Edits to a minibinder against a DUF2059 domain-containing protein

The starting design is an 84-residue minibinder that lays its second and fourth helices against a helical patch on a DUF2059 domain-containing protein from Candidatus Tenderia electrophaga. All structures and binding effects described here are computed, not measured.

Target sequence: MKTKPLSLAVLLAAALAAQPAAQAADTTLAMEQMARIVLNLEEKPSEDARLTLDDIAEDSASTYNERILASSIKNLDKKIRPDDKATVLKVWTSPAASETEREMAKILLRFNEKPTAEARGALSQWVER

Starting binder: SDVNYSMEELLEMFRNAEDKNDAASDILMYLVEKNIDAKEGAKVFFEILDYLSKQSDKVSKLLYEIIAAVFRQKVKEYIAKNLQ

Backbone model:
């Protein structure tokens, strides 16, 4: 192990990258609702799910990223719609997005007809409250 | 997927893709998921960014911003790791 301590640049990067653990651990209602929808999703959302996704996209309490994710889930037809792919990719790669927002983005980018076992494991953690 | 690609294979996939935006997105996902550092990925990043910089449509412009931001972050990380 090198003896030299952290440089100023490394300290600034660590400070900027650090997010409160409580923020990363807390799942919003919107993310919980979207997780329930995606867990039960086969090819495209049900009519009831689409209404919930519309409510999320229109709710002033939803984050910008949550609105993007809700719209993209609403538009799913076996796979993420090509026009949604870039905006969801922005969520996945954003350091400002929450952990659940980034993980949902990744699940949608890889989505093929239904969630994988790995995706189901992650989504289930958000609804187990 | 679980398949590993060389950087030259990724370049070939991009060059041969009918839908360059879709290929750019998939290649970016690969580079991030496999944690390819800026040095190793530089040629792939530069070629994709060069292509996107010449497009005028909104999706290509958005992809340019995303991929450029990811590359800049990977460069910062590479420098930080290799100066310690």
């Amino acid at each position: 192990m090198k003896t030299k301590p952290l440089s100023l640049a490394v300290l600034l990067a660590a400070a900027l990258a650090a997010q409160p653990a409580a923020q990363a651990a807390d799942t919003t209602l919107a993310m919980e609702q979207m997780a329930r929808i995606v867990l039960n999703l086969e090819e495209k959302p049900s009519e009831d799910a689409r209404l919930t996704l519309d409510d999320i996209a229109e709710d002033s309490a939803s984050t910008y990223n949550e609105r993007i994710l809700a719209s993209s889930i609403k538009n799913l037809d076996k796979k993420i719609r090509p026009d949604d792919k870039a905006t969801v990719l922005k969520v996945w790669t954003s350091p400002a997005a929450s952990e659940t927002e980034r993980e949902m983005a990744k699940i949608l980018l890889r989505f093929n007809e239904k969630p994988t076992a790995e995706a189901r494991g992650a989504l289930s953690q958000w609804v187990e409250r | 997927s679980d398949v590993n690609y060389s950087m030259e294979e990724l370049l070939e996939m991009f060059r041969n893709a009918e839908d360059k935006n879709d290929a750019a997105s998939d290649i970016l996902m690969y580079l991030v998921e496999k944690n390819i550092d800026a040095k190793e990925g530089a040629k792939v990043f530069f070629e994709i960014l060069d292509y996107l910089s010449k497009q005028s449509d909104k999706v290509s412009k958005l992809l340019y911003e995303i991929i450029a931001a990811v590359f800049r972050q990977k460069v910062k990380e590479y420098i930080a790791k290799n100066l310690q």

On binder helix 2, D22 and D26 form salt bridges with target K85, and S25 rests against the same lysine. Binder L28 meets target L89, while M29 reaches across target W92, L109 and R110. Binder V32 and E33 also lie against W92, and E33 pairs with target K106 and R110. On binder helix 4, L62 covers target A86 and T87, L63 touches A86, I66 spans A86, L89 and K90, and V70 meets T93.

Each mutant is built on the reference, meaning the best design so far, and compared with it. Edited positions always belong to the binder.

With L28->A and M29->R, predicted binding drops sharply, and the mutant has no reliable placement on the target. Alanine removes most of the side chain that met target L89. Arginine replaces the methionine lying across target W92, L109 and R110, bringing a positive charge close to another. Lost hydrophobic packing and charge repulsion are both plausible causes.

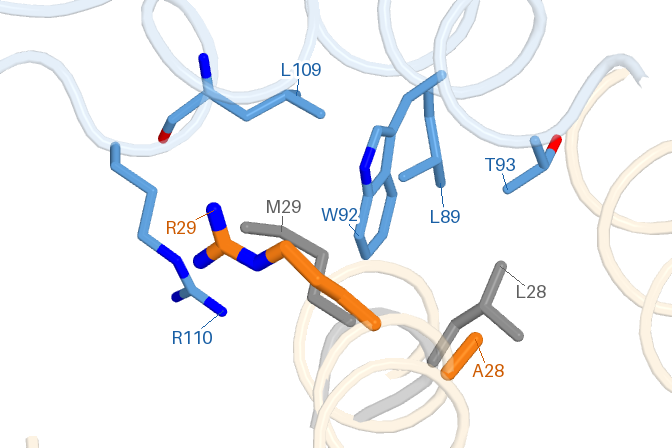
L28->A and M29->R are laid onto the earlier pose near target L89, W92, L109 and R110, with old side chains gray, new ones orange and target residues blue. Throughout, dashed lines are the polar contacts of just the one model drawn; the text goes by what most predictions agree on, which may be fewer bonds.

After Y30->H and V59->T, the binder is predicted to hold the target about as tightly as the reference does. Position 30 on helix 2 has no lasting contact with either ring. Position 59 on helix 4 only grazes target A86, as valine or as the similarly shaped threonine, so this edge appears to tolerate a hydroxyl. Neither edit is kept.

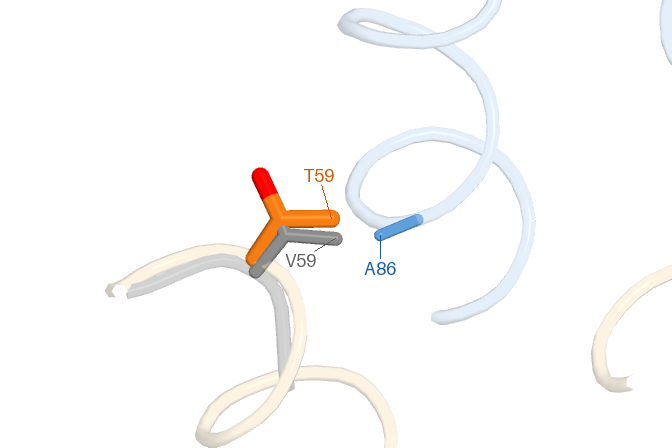
V59->T is shown beside target A86.

The E33->Y and L62->F pair seems to hurt modelled binding badly, leaving no dependable pose. Tyrosine lacks the charge with which E33 paired with target K106 and R110. Phenylalanine puts a rigid ring where leucine fitted against target A86 and T87. Since both helices change together, the loss cannot be assigned to one.

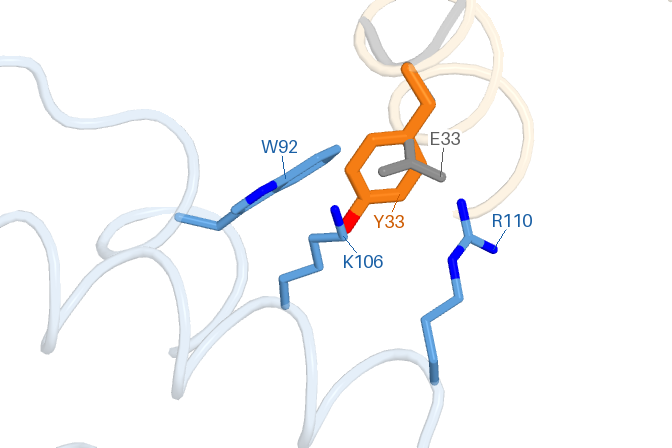
E33->Y is laid onto the earlier pose near target W92, K106 and R110.

For L62->M with L63->A, the computed effect on binding is strongly unfavorable, and no convincing complex forms. Both leucines packed against target A86, a residue so small that the binder must supply most of the contact surface. A flexible methionine and a much shorter alanine probably cover it less well.

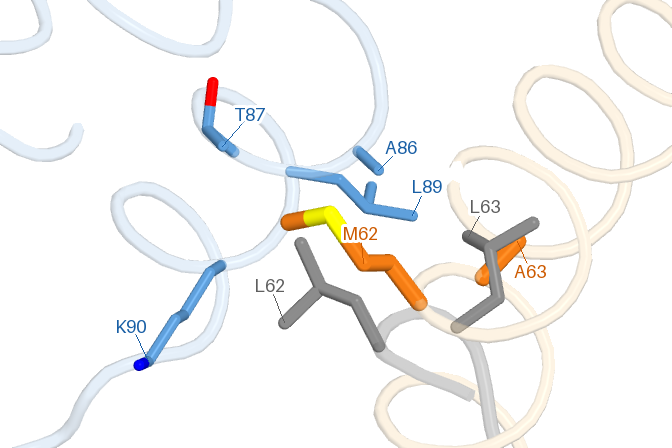
L62->M and L63->A are shown near target A86, T87, L89 and K90.

Combining D22->S with L62->F gives much weaker predicted engagement than the reference, with the binder's position uncertain. Serine cannot replace the salt bridge from D22 to target K85. Phenylalanine at 62 has now appeared in two heavy losses, which suggests a poor fit over target A86 and T87, although each time a salt-bridging residue is removed alongside it.

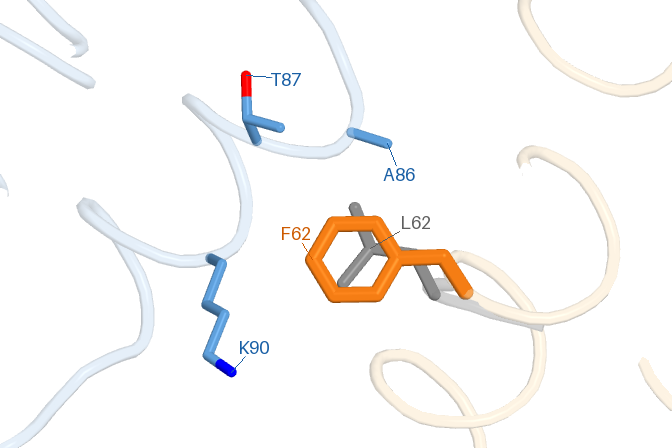
L62->F is shown near target A86, T87 and K90.

It would seem that D26->S and V32->Q leave predicted affinity far lower. The binder shifts, and S26 has no regular contact where aspartate paired with target K85. Q32 still lies against target W92, but offers a polar amide where valine offered only hydrocarbon. Keeping a contact need not mean keeping its value.

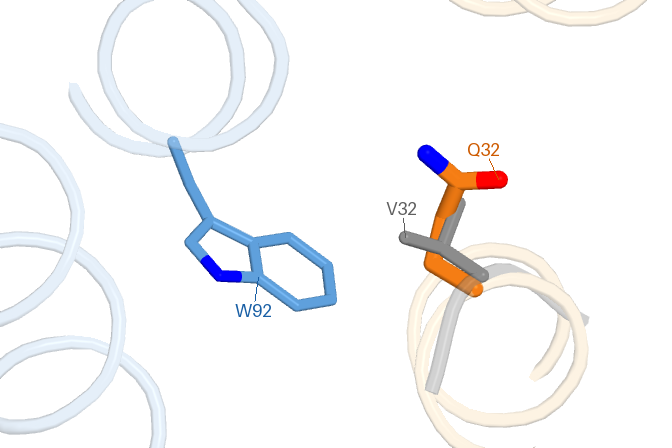
V32->Q is shown beside target W92, with the old binder laid onto the new pose.

Given V59->L and L62->V, modelled binding falls. The longer L59 brushes target P82 as well as A86, but only lightly. The shorter V62 loses target T87 and just skims A86. Moving bulk toward the edge of helix 4 apparently does not repay the loss of firm packing at 62.

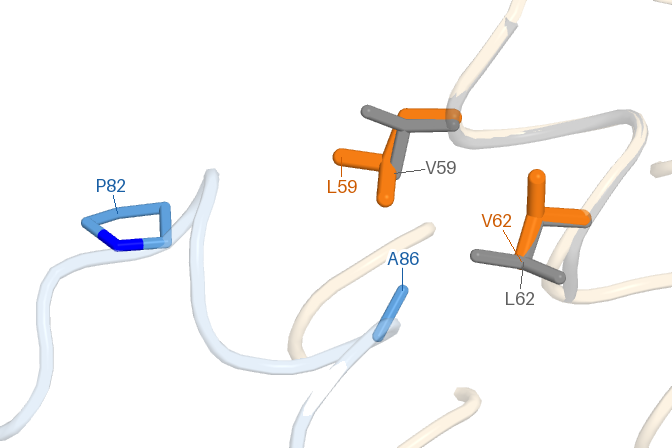
V59->L and L62->V are shown near target P82 and A86, with the old binder laid onto the new pose.

After V3->F and Q73->E, the expected grip on the target is about the same as the reference's. Neither position 3, in a loop, nor position 73, on helix 4, engages the target consistently before or after. Binder M29 loses its packing on target R110 at no evident cost, so that contact may be dispensable. These edits are not carried forward.

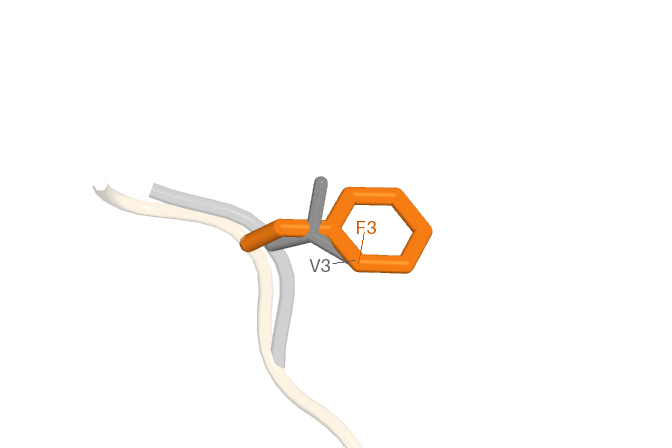
V3->F is shown with the old binder laid onto the new pose and no target residue close enough to draw.

The M29->I and L62->I edits appear to hurt predicted binding. The pose moves, and I29 keeps target W92 and L109 while exchanging R110 for L89. I62 keeps target A86 but loses T87. Both residues remain hydrophobic, so shape is the likelier problem: isoleucine branches next to the backbone and may not reach as methionine and leucine do.

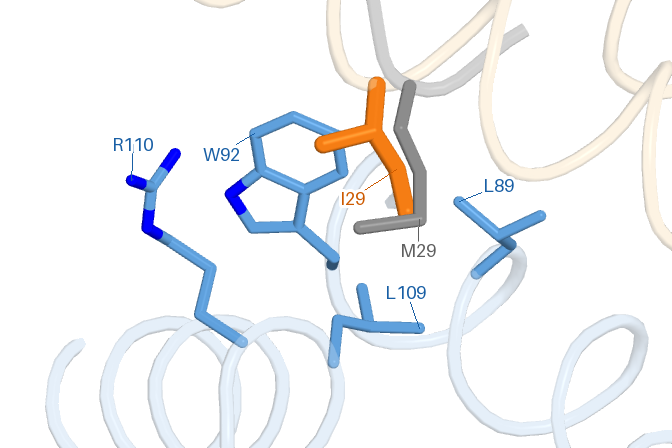
M29->I is shown among target L89, W92, L109 and R110.

For M29->V with L63->W, the modelled effect is heavily unfavorable, and the binder finds no settled position. Valine is probably too short to span target W92 and L109 as methionine did, while tryptophan may crowd the space leucine filled beside target A86. Every replacement of M29 has accompanied a loss, though none is tested alone.

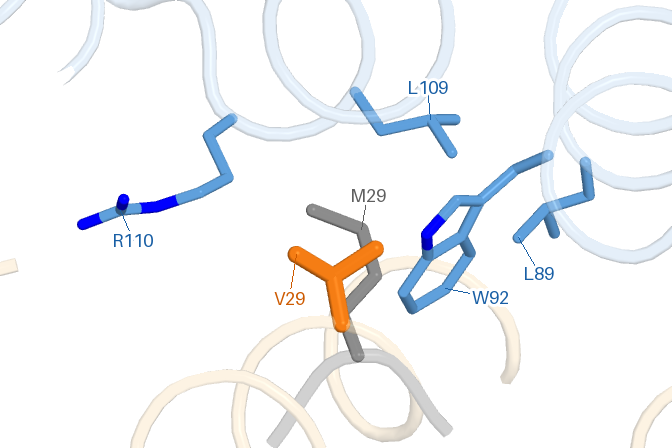
M29->V is shown among target L89, W92, L109 and R110.

Computed engagement is greatly reduced by S25->N and I66->Y, which leave no trustworthy pose. Asparagine puts a larger polar group where serine touched target K85. Tyrosine puts a long aromatic side chain where isoleucine nestled among target A86, L89 and K90. Either might keep the helices from seating closely.

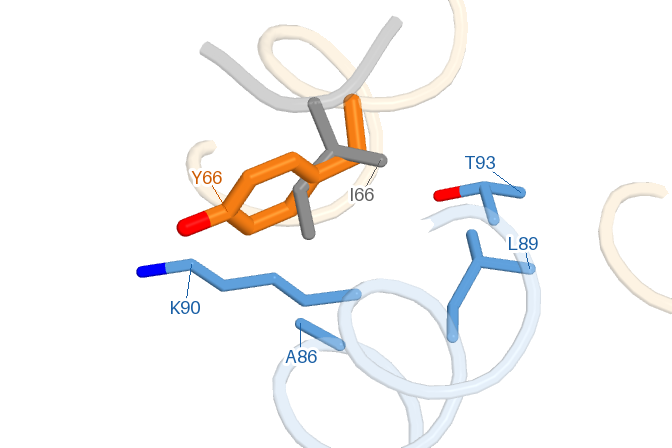
I66->Y is shown near target A86, L89, K90 and T93.

It would seem that V32->I and F45->Y leave predicted affinity higher. I32 packs against target W92 as valine did, and its extra carbon may cover the indole ring more fully. Position 45, on helix 3, makes no sustained target contact with either side chain. That makes I32 the more direct explanation, though Y45 could act through the fold. Both edits enter the reference.

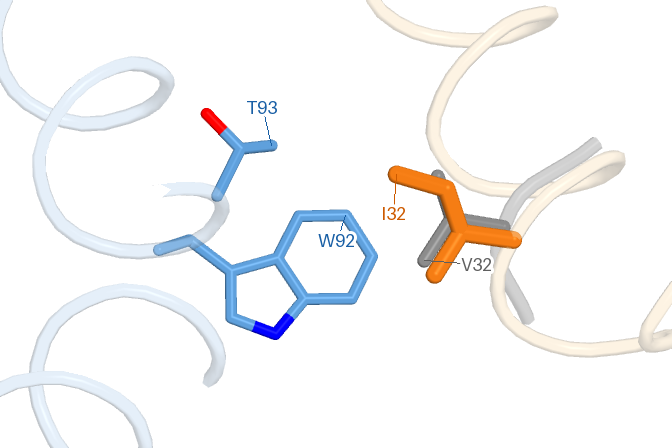
V32->I is shown near target W92 and T93.

Given N4->I and S25->V, predicted binding rises. Position 4 lies in a loop and has no persistent target contact before or after. At 25, serine's contact with target K85 gives way to valine packing on target L89. A small hydrophobic side chain plausibly suits that leucine better than a hydroxyl does, although the edits are not separated. Both are carried forward.

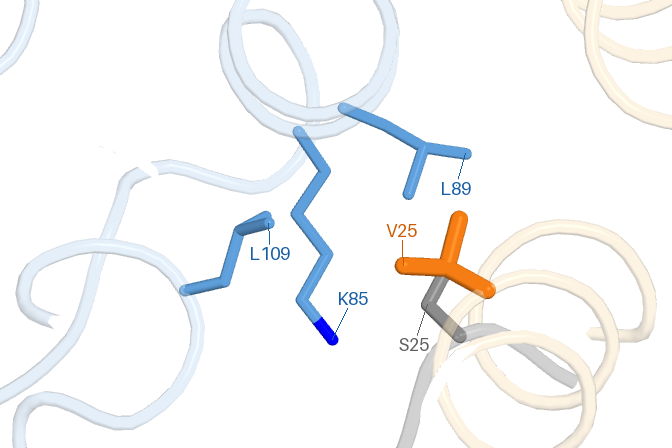
S25->V is shown near target K85, L89 and L109.

After D26->L and Q84->N, the binder is modelled as holding on more loosely than the reference. D26 only grazes target K85 in this reference, and L26 instead grazes target L109. The pose shifts, bringing binder I66 against target A86, while terminal position 84 remains uninvolved. As with serine earlier, the loss may reflect removing a negative charge near K85, even when direct contact is light.

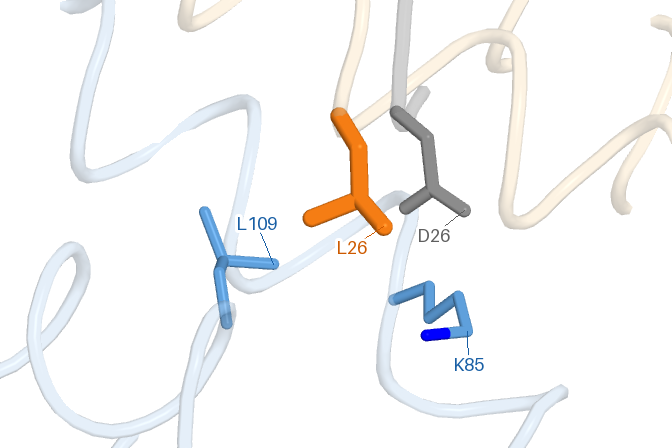
D26->L is shown near target K85 and L109.

The I32->K and I66->D edits seem to weaken predicted binding. K32 still rests on target W92, presumably through its hydrocarbon stem. D66 keeps the contact with target K90 but loses those isoleucine made with L89 and T93. Despite the opposite charges, no salt bridge with K90 appears, and the lost hydrophobic packing is a likely cost.

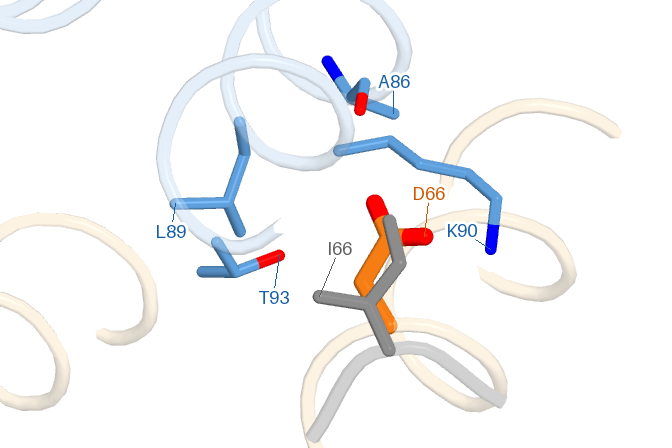
I66->D is shown near target A86, L89, K90 and T93.

For A23->I with I67->Y, the computed effect on binding is favorable. Neither position 23 on helix 2 nor position 67 on helix 4 holds a stable target contact, before or after. Binder V25 gains packing on target K85, which hints at a subtle change in how the helices sit, but the contacts do not really explain the gain. This mutant becomes the reference.

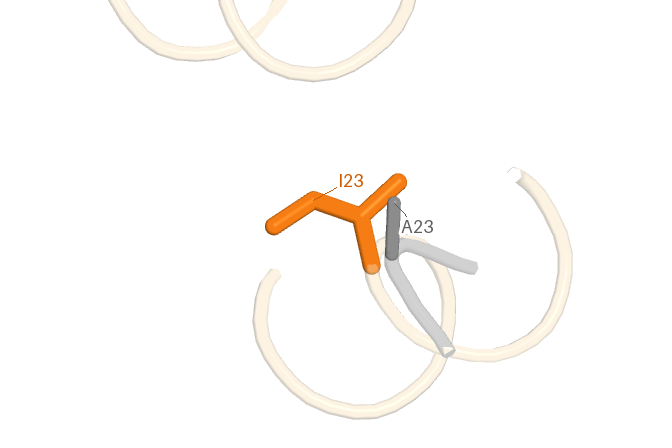
A23->I is shown with no target residue close enough to draw.

With V25->F and Q73->Y, predicted engagement is far below the reference's, and no credible pose remains. V25 fitted against target K85 and L89, where a phenyl ring may simply be too large. Q73 had no regular target contact and earlier accepted glutamate, so suspicion falls mainly on F25, without clearing Y73.

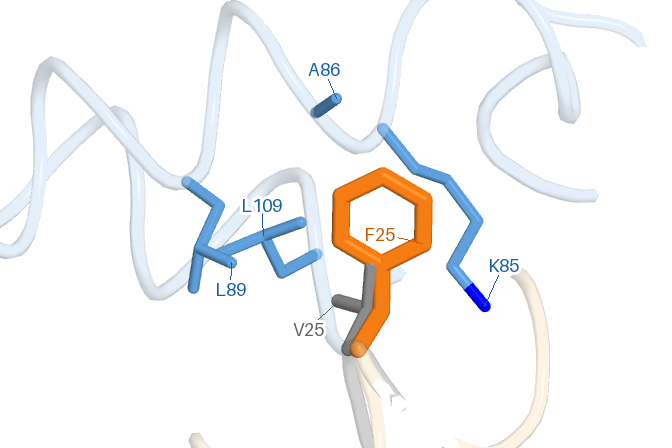
V25->F is laid onto the earlier pose near target K85, A86, L89 and L109.

It would seem that L28->F and E65->T leave expected affinity much lower. F28 keeps target L89 and adds W92 and T93, but binder I66 and V70 both lose their packing on T93. T65 also gives up glutamate's faint touch on target K90. The ring may wedge helix 4 away from the target, so that wider contact at one position costs packing elsewhere.

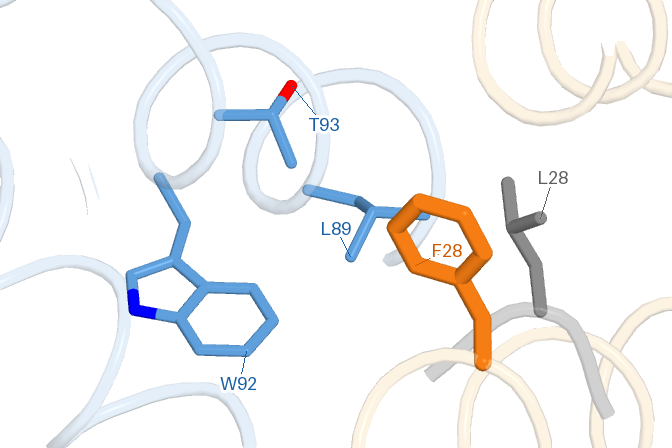
L28->F is shown near target L89, W92 and T93.

The best design overall carries N4->I, A23->I, S25->V, V32->I, F45->Y and I67->Y. Its predicted binding is far better than that of the starting design, and its interface is modelled with confidence.

Final binder: SDVIYSMEELLEMFRNAEDKNDIAVDILMYLIEKNIDAKEGAKVYFEILDYLSKQSDKVSKLLYEIYAAVFRQKVKEYIAKNLQ

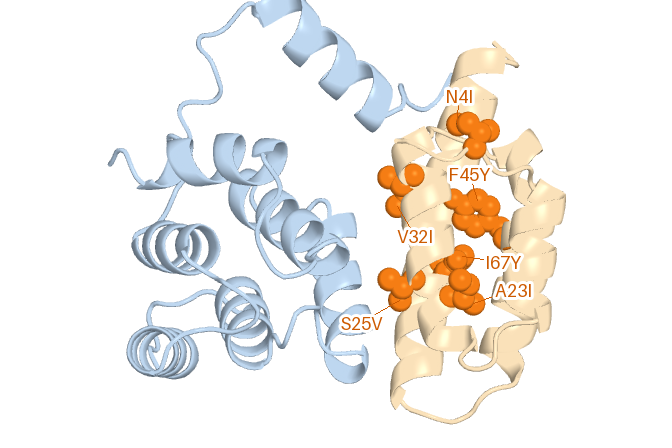
The final complex is shown with the target pale blue, the binder pale orange and side chains that differ from the start as orange spheres.

The predictions favor a closely fitted aliphatic surface over target A86, L89, W92, T93 and L109. On binder helix 2, that means a small hydrophobic valine at 25 against K85 and L89, leucine at 28 against L89, a long, flexible methionine at 29 across W92 and L109, and isoleucine at 32 against W92. On helix 4, it means leucines at 62 and 63 over A86, isoleucine at 66 against target L89, K90 and T93, and valine at 70, which is never varied, on T93.

They also favor acidic side chains at the borders of that surface. In the final model, binder D22 and D26 pair with target K85, and E33 pairs with target R110 while resting on W92. Positions without direct contact can accompany gains too, as 4, 23, 45 and 67 do, for reasons that remain unclear.

The changes to avoid, by these predictions, are aromatic rings at binder positions 25, 28, 62, 63 and 66, polar or charged residues at 29, 32 and 66, shortening or reshaping the residues at 28, 29, 62 and 63, and removing the acids. Every mutant changes two positions, so these preferences are inferred from pairs and are firmest where several substitutions agree, as at 29 and 62.